Changing a minibinder against a bacterial DGQHR domain-containing protein

The target is a bacterial DGQHR domain-containing protein.

Target sequence: MTGQVDDAQENEGTDEGAEEVSYTAVLLTQGNHRFYTLAMPTDVLAETCVVDPRVENPIDGFQRLLDEKRAHEIADYIDNGFGTIPGSIILSAQPQAELEYTRKSRTIKFRKTPRSFLILDGQHRVYGFKLAKTHLRVPVVIYNKLTRAEETRLFMDINTKQRPVPPELILDIKRLAEIETDSEALLRDVFDTFNKDPASPLFGLLSPSERKPGKISRVTFNQSVKPIWSSLSNSDYDAIYAALCAYLHAWTAALKAVSADNNLTNPTLFKAIMLAFPTIAQRVSDRFDADYSQKNFGKILNSLFENIKKNDVLKPGTSHKALHETFRKALSAGFSLGKTK

Starting binder sequence: GGEALIILRELARYFLFYIEYMQDPDVDYDELEDIYREMREILDELEEEAEEERRRGELDPDTDRIIRSLKDYLDKEEEFWERYRRMKRRARQ

All structures and outcomes here are computed predictions, and none has been checked by experiment.

The first trial changes binder Met87, in the third helix, to tyrosine (Met87Tyr), and predicted affinity decreases. The methionine lies against target Glu151, Thr152 and Phe155. Tyrosine keeps Thr152 and Phe155, trades Glu151 for Leu118 and hydrogen bonds to the target backbone at Ile119. Elsewhere, binder Tyr29 loses its packing against target Thr160. The rigid ring may fit this site less easily than a flexible chain, despite the added hydrogen bond. The starting sequence remains the working design.

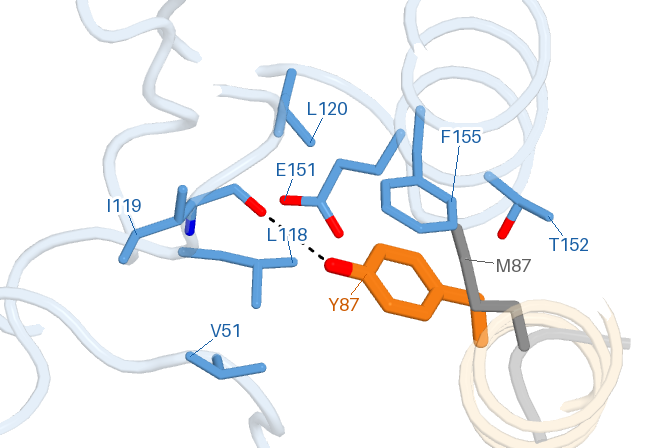
Met87Tyr, with the old side chain in gray, the new one in orange, and target residues including Ile119, Thr152 and Phe155 in blue. The close-ups each come from a single predicted structure, whose polar contacts are dashed; the description keeps to bonds found in a majority of the models.

Next comes Glu41Asp in the binder's second helix, which leaves computed binding about the same. The glutamate forms a salt bridge with target Lys321, which the shorter aspartate hardly reaches. That bridge appears to contribute little, and Glu41 stays.

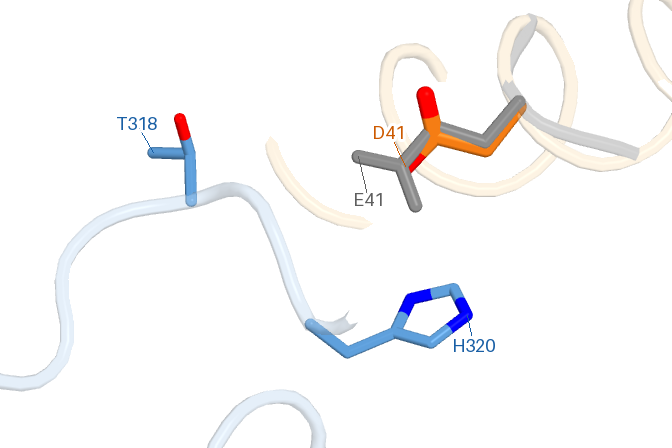
Glu41Asp near target Thr318 and His320, with the old binder laid onto the new pose.

With Glu79Ile in the third helix, the design is predicted to bind better. The glutamate hydrogen bonds to target His124 and the backbone of Asp67, but it also holds its negative charge close to that of Asp67. Isoleucine gives up those bonds and rests against target Leu65, Leu66 and Asp67. Relief of charge repulsion is a likely reason for the gain, and it seems to outweigh the lost hydrogen bonds. Ile79 joins the working design.

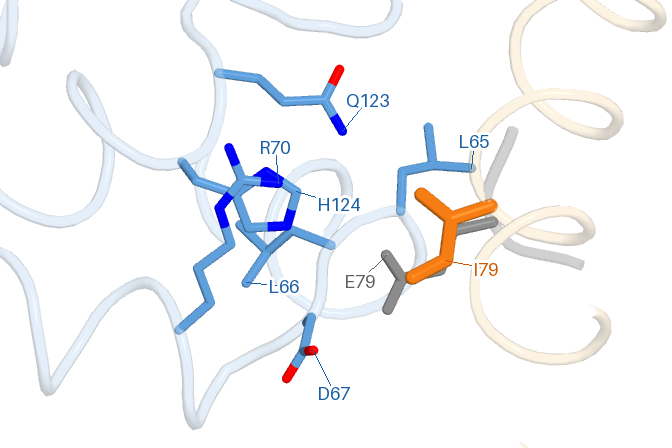
Glu79Ile beside target Leu65, Leu66, Asp67 and His124.

Arg9Asn, in the binder's first helix, makes no appreciable difference to predicted affinity. The long arginine lies along target Leu176 and Ile179, whereas asparagine only grazes them. This packing seems dispensable, but removing it brings no benefit, so the working design keeps Arg9.

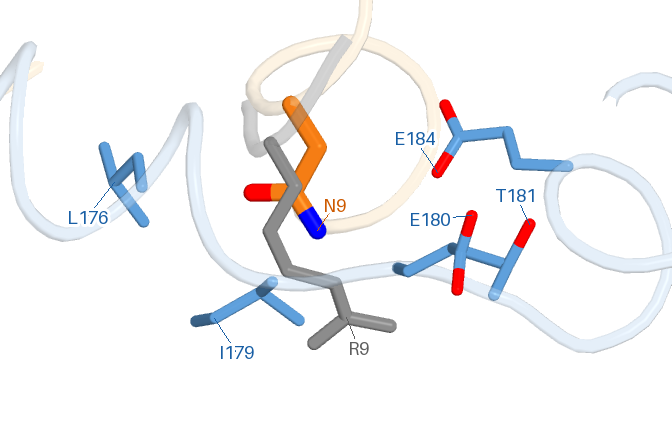
Arg9Asn with target Leu176 and Ile179.

One turn along the helix, Arg13Trp also leaves computed binding level. Arginine hydrogen bonds to the target backbone at Ala177 and Ile179 and pairs with Glu184. Tryptophan instead leans on target Glu180 and Lys226. The new packing may offset the lost polar contacts, or neither may matter much. The change is not kept.

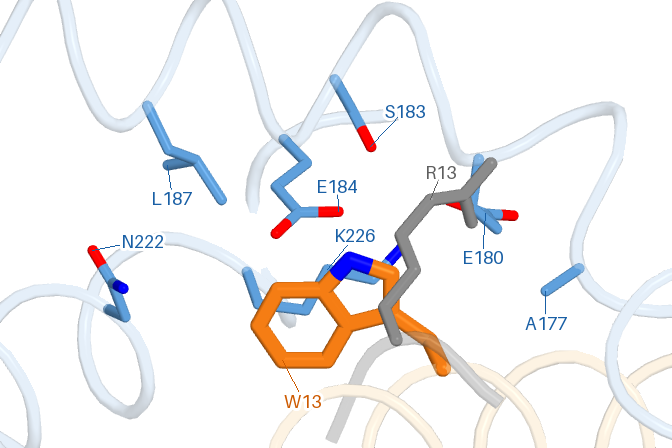
Arg13Trp among target Ala177, Glu180, Glu184 and Lys226.

The next trial makes Ala12Leu in the first helix, and computed binding goes down. Both side chains touch target Ile173 and Leu176, so the extra bulk finds no new partner. Binder Ile19 gains contact with target Val165, but binder Leu16 loses Lys174 and Ala177, and binder Ile66 loses Leu176. Alanine probably lets the helix approach closely, while leucine props the surfaces apart. Ala12 is retained.

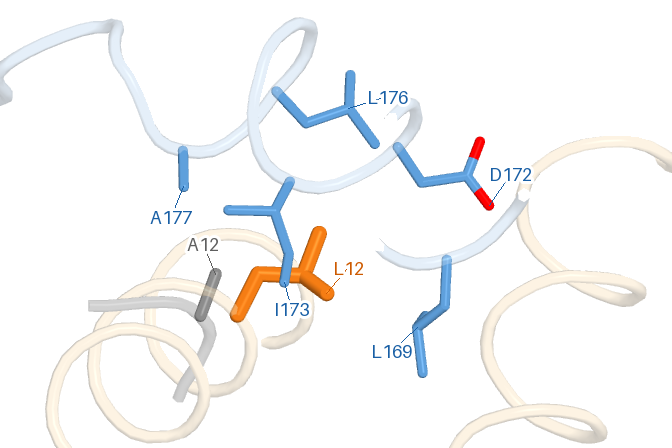
Ala12Leu facing target Ile173 and Leu176.

A binder carrying Ile66Trp in its third helix is predicted to bind worse. Tryptophan meets the same target residues as isoleucine, Asp172 and Leu176. However, the salt bridge from binder Asp62 to target Arg175 disappears, as does the contact between binder Leu16 and target Ala177. The large ring seems to disturb its neighbors at a site that isoleucine already fills, and the working design keeps Ile66.

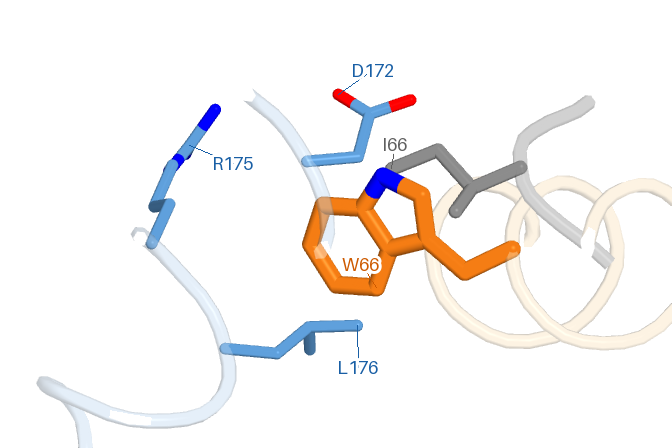
Ile66Trp next to target Asp172, Arg175 and Leu176.

Further along the third helix comes Phe80Met, and predicted affinity increases. Phenylalanine sits against target Phe155, Met156, Asn159 and Arg163. Methionine preserves most of this arrangement, exchanging Arg163 for Thr160. A flexible nonpolar chain may follow this surface better than a flat ring does, although so small a shift in contacts does not settle the cause. The working design now carries Met80 alongside Ile79.

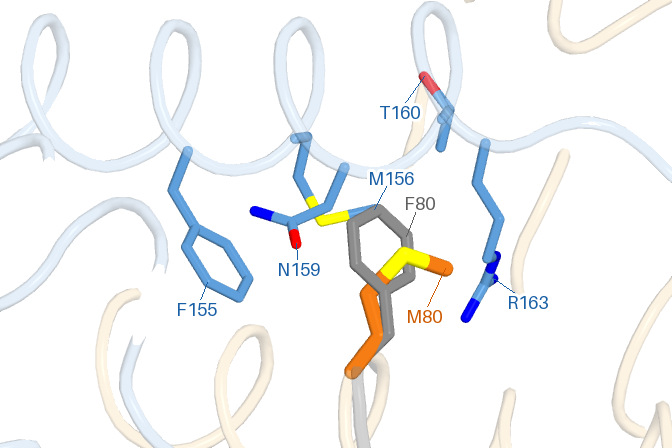
Phe80Met with target Phe155, Met156, Asn159, Thr160 and Arg163.

After Phe15Leu in the first helix, the design is predicted to bind about as well as before. Phenylalanine spans target Val165 and Ile173, while leucine reaches only Ile173, and binder Leu70 loses touch with that same isoleucine. A smaller hydrophobic residue appears adequate here, but it offers no advantage, so Phe15 stays.

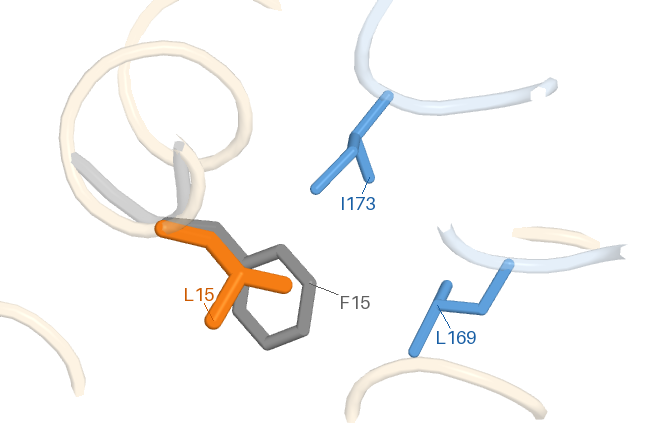
Phe15Leu near target Leu169 and Ile173, with the old binder overlaid on the new pose.

Arg86Val, in the third helix, leaves predicted affinity essentially unchanged. Arginine forms a salt bridge with target Asp52 and touches Leu65, but it also lies near the target's positively charged Arg64. Valine retains only packing against Asp52. Losing an attraction and a repulsion together may balance out. The change is set aside.

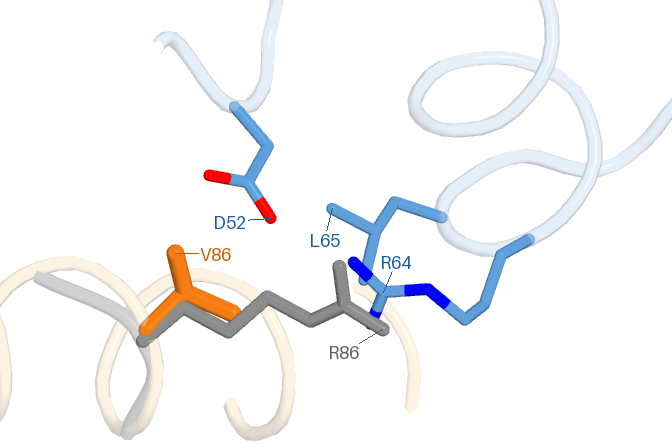
Arg86Val beside target Asp52, Arg64 and Leu65, with the old binder laid onto the new pose.

The following trial is Glu10Gln in the first helix, and computed binding holds steady. The glutamate has no lasting partner on the target, and the neutral glutamine merely brushes Glu184 and Lys226. Charge probably counts for little this far out on the rim. Glu10 remains.

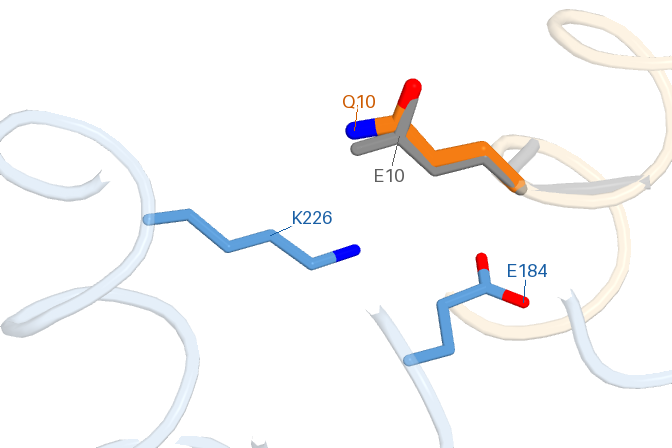
Glu10Gln with target Glu184 and Lys226, the old binder superimposed on the new pose.

With Arg89Ala, near the end of the third helix, predicted affinity stays about the same. The arginine is close to target Arg54, and alanine removes that pairing of like charges while scarcely touching the target. Unlike the change at position 79, this brings no gain, perhaps because long arginines near a helix end can bend away from each other. It is not carried forward.

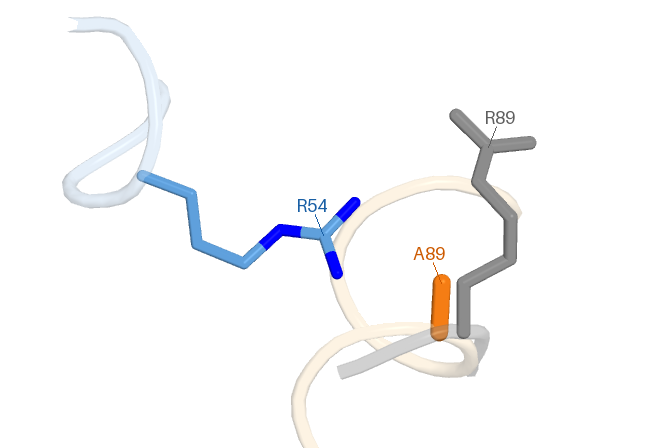
Arg89Ala opposite target Arg54, with the old binder overlaid on the new pose.

Phe17Glu puts a charge into the first helix, with no clear effect on computed binding. In the working design the phenylalanine makes no consistent target contact, and glutamate only skims target Val219 and Asn222. Binder Tyr21 picks up target Arg211, while binder Leu16 lets go of Lys174. Tolerance of such different chemistry suggests a peripheral position. Phe17 is kept.

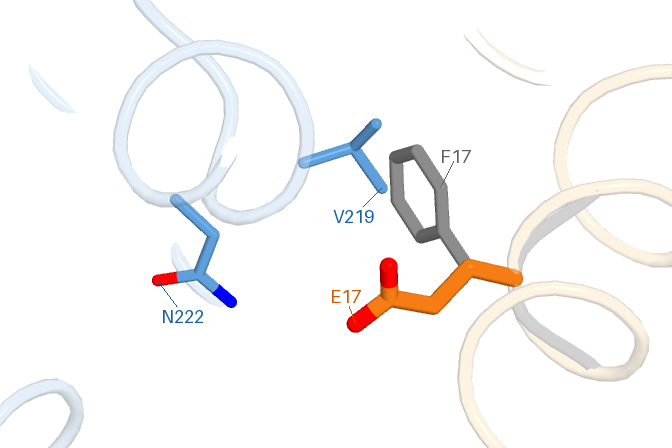
Phe17Glu near target Val219 and Asn222, with the old binder laid onto the new pose.

Tyr14Leu, also in the first helix, gives a design predicted to bind about equally well. Neither side chain engages the target in a sustained way, which probably explains why the swap matters so little. The working design stays as it is.

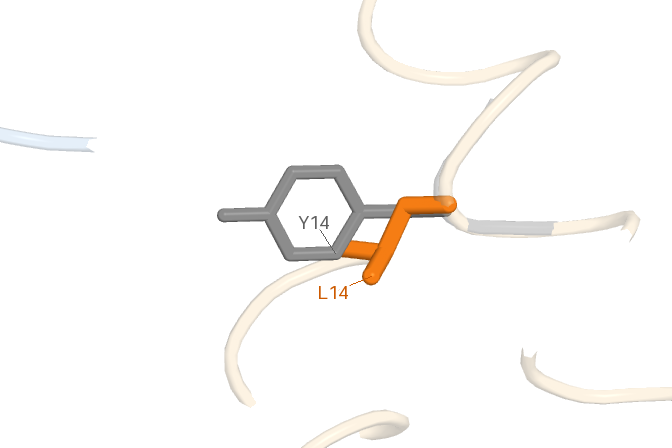
Tyr14Leu, with the old binder overlaid on the new pose and no target residue near enough to draw.

Returning to the third helix, Ile79Lys leaves predicted affinity roughly where it is. Isoleucine now rests on target Leu66 and Asp67, whereas lysine makes only glancing contact with Leu65 and Leu66. Since lysine does about as well with little packing, the earlier gain at this position more likely comes from removing the negative charge than from adding a hydrophobic group. Ile79 stays in place.

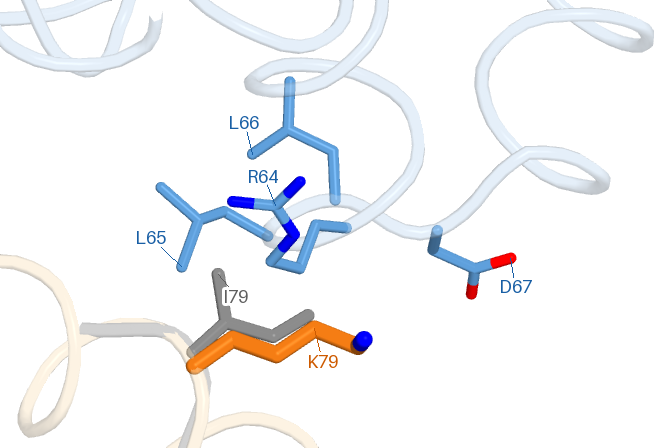
Ile79Lys alongside target Arg64, Leu65, Leu66 and Asp67.

Tyr73Phe removes a hydroxyl group from the third helix, and computed binding is largely unmoved. Tyrosine lies against target Val165 and Pro166. Phenylalanine keeps both and also touches Leu169, which suggests that the ring is the useful part of the residue. The working design retains Tyr73.

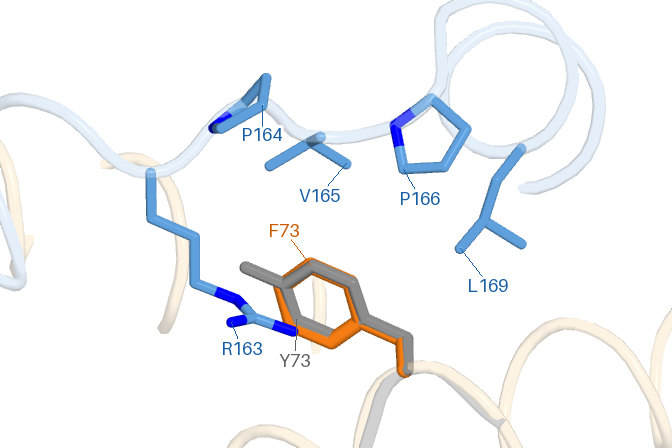
Tyr73Phe with target Val165, Pro166 and Leu169, the old binder superimposed on the new pose.

Leu16Phe, in the first helix, produces no real shift in predicted affinity. Leucine and phenylalanine both contact target Ile173, Lys174 and Ile179. There seems to be room for a larger side chain here, in contrast to binder position 12, but the ring finds nothing new to touch. Leu16 is kept.

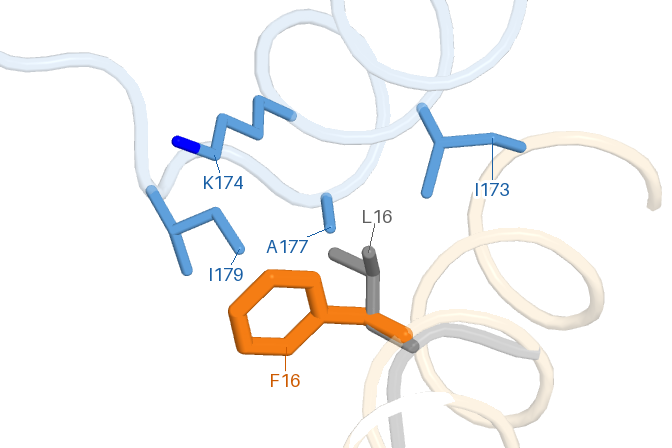
Leu16Phe against target Ile173, Lys174 and Ile179.

The best design overall combines Glu79Ile and Phe80Met. It is predicted to bind better than the starting binder, and its interface is modelled with confidence.

Final binder sequence: GGEALIILRELARYFLFYIEYMQDPDVDYDELEDIYREMREILDELEEEAEEERRRGELDPDTDRIIRSLKDYLDKEEIMWERYRRMKRRARQ

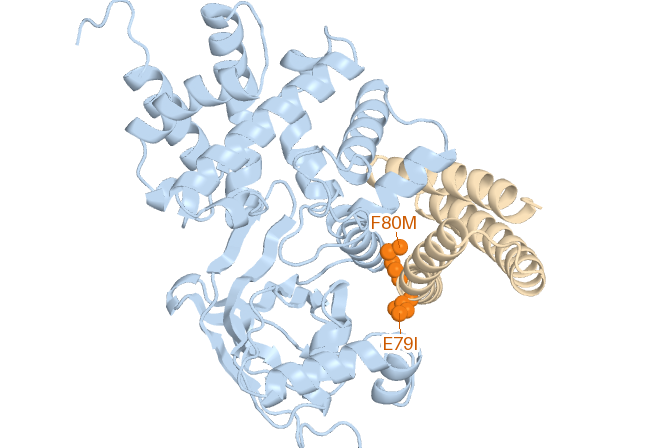
The whole final complex, with the target in pale blue, the binder in pale orange, and the changed side chains Ile79 and Met80 as orange spheres.

The predictions favor a binder that covers two largely nonpolar patches on this target. Binder Met80, Trp81, Tyr84 and Met87 cover the area around target Thr152, Phe155 and Met156. Flexible hydrophobic side chains appear to suit positions 80 and 87, where methionine is preferred to the aromatic residue compared with it. Nearby, position 79 accepts isoleucine or lysine, and the thing to avoid seems to be a negative charge beside target Asp67.

The other patch, around target Val165, Leu169, Ile173 and Leu176, meets binder Leu8, Ala12, Phe15, Leu16, Ile66, Leu70 and Tyr73. Here the predictions favor a small residue at 12 and a medium-sized hydrophobic one at 66, since added bulk at either lowers computed binding. Leucine and phenylalanine both serve at 15 and 16, as do tyrosine and phenylalanine at 73.

Binder Tyr29, Arg83 and Arg90 add hydrogen bonds in the model, though no trial tests their importance. The changes tried at binder positions 9, 10, 13, 14, 17, 41, 86 and 89 make little difference, even when they remove a salt bridge. Overall, the predictions favor nonpolar side chains sized to fit the two patches, with no acid at position 79 and no extra bulk facing target Leu176.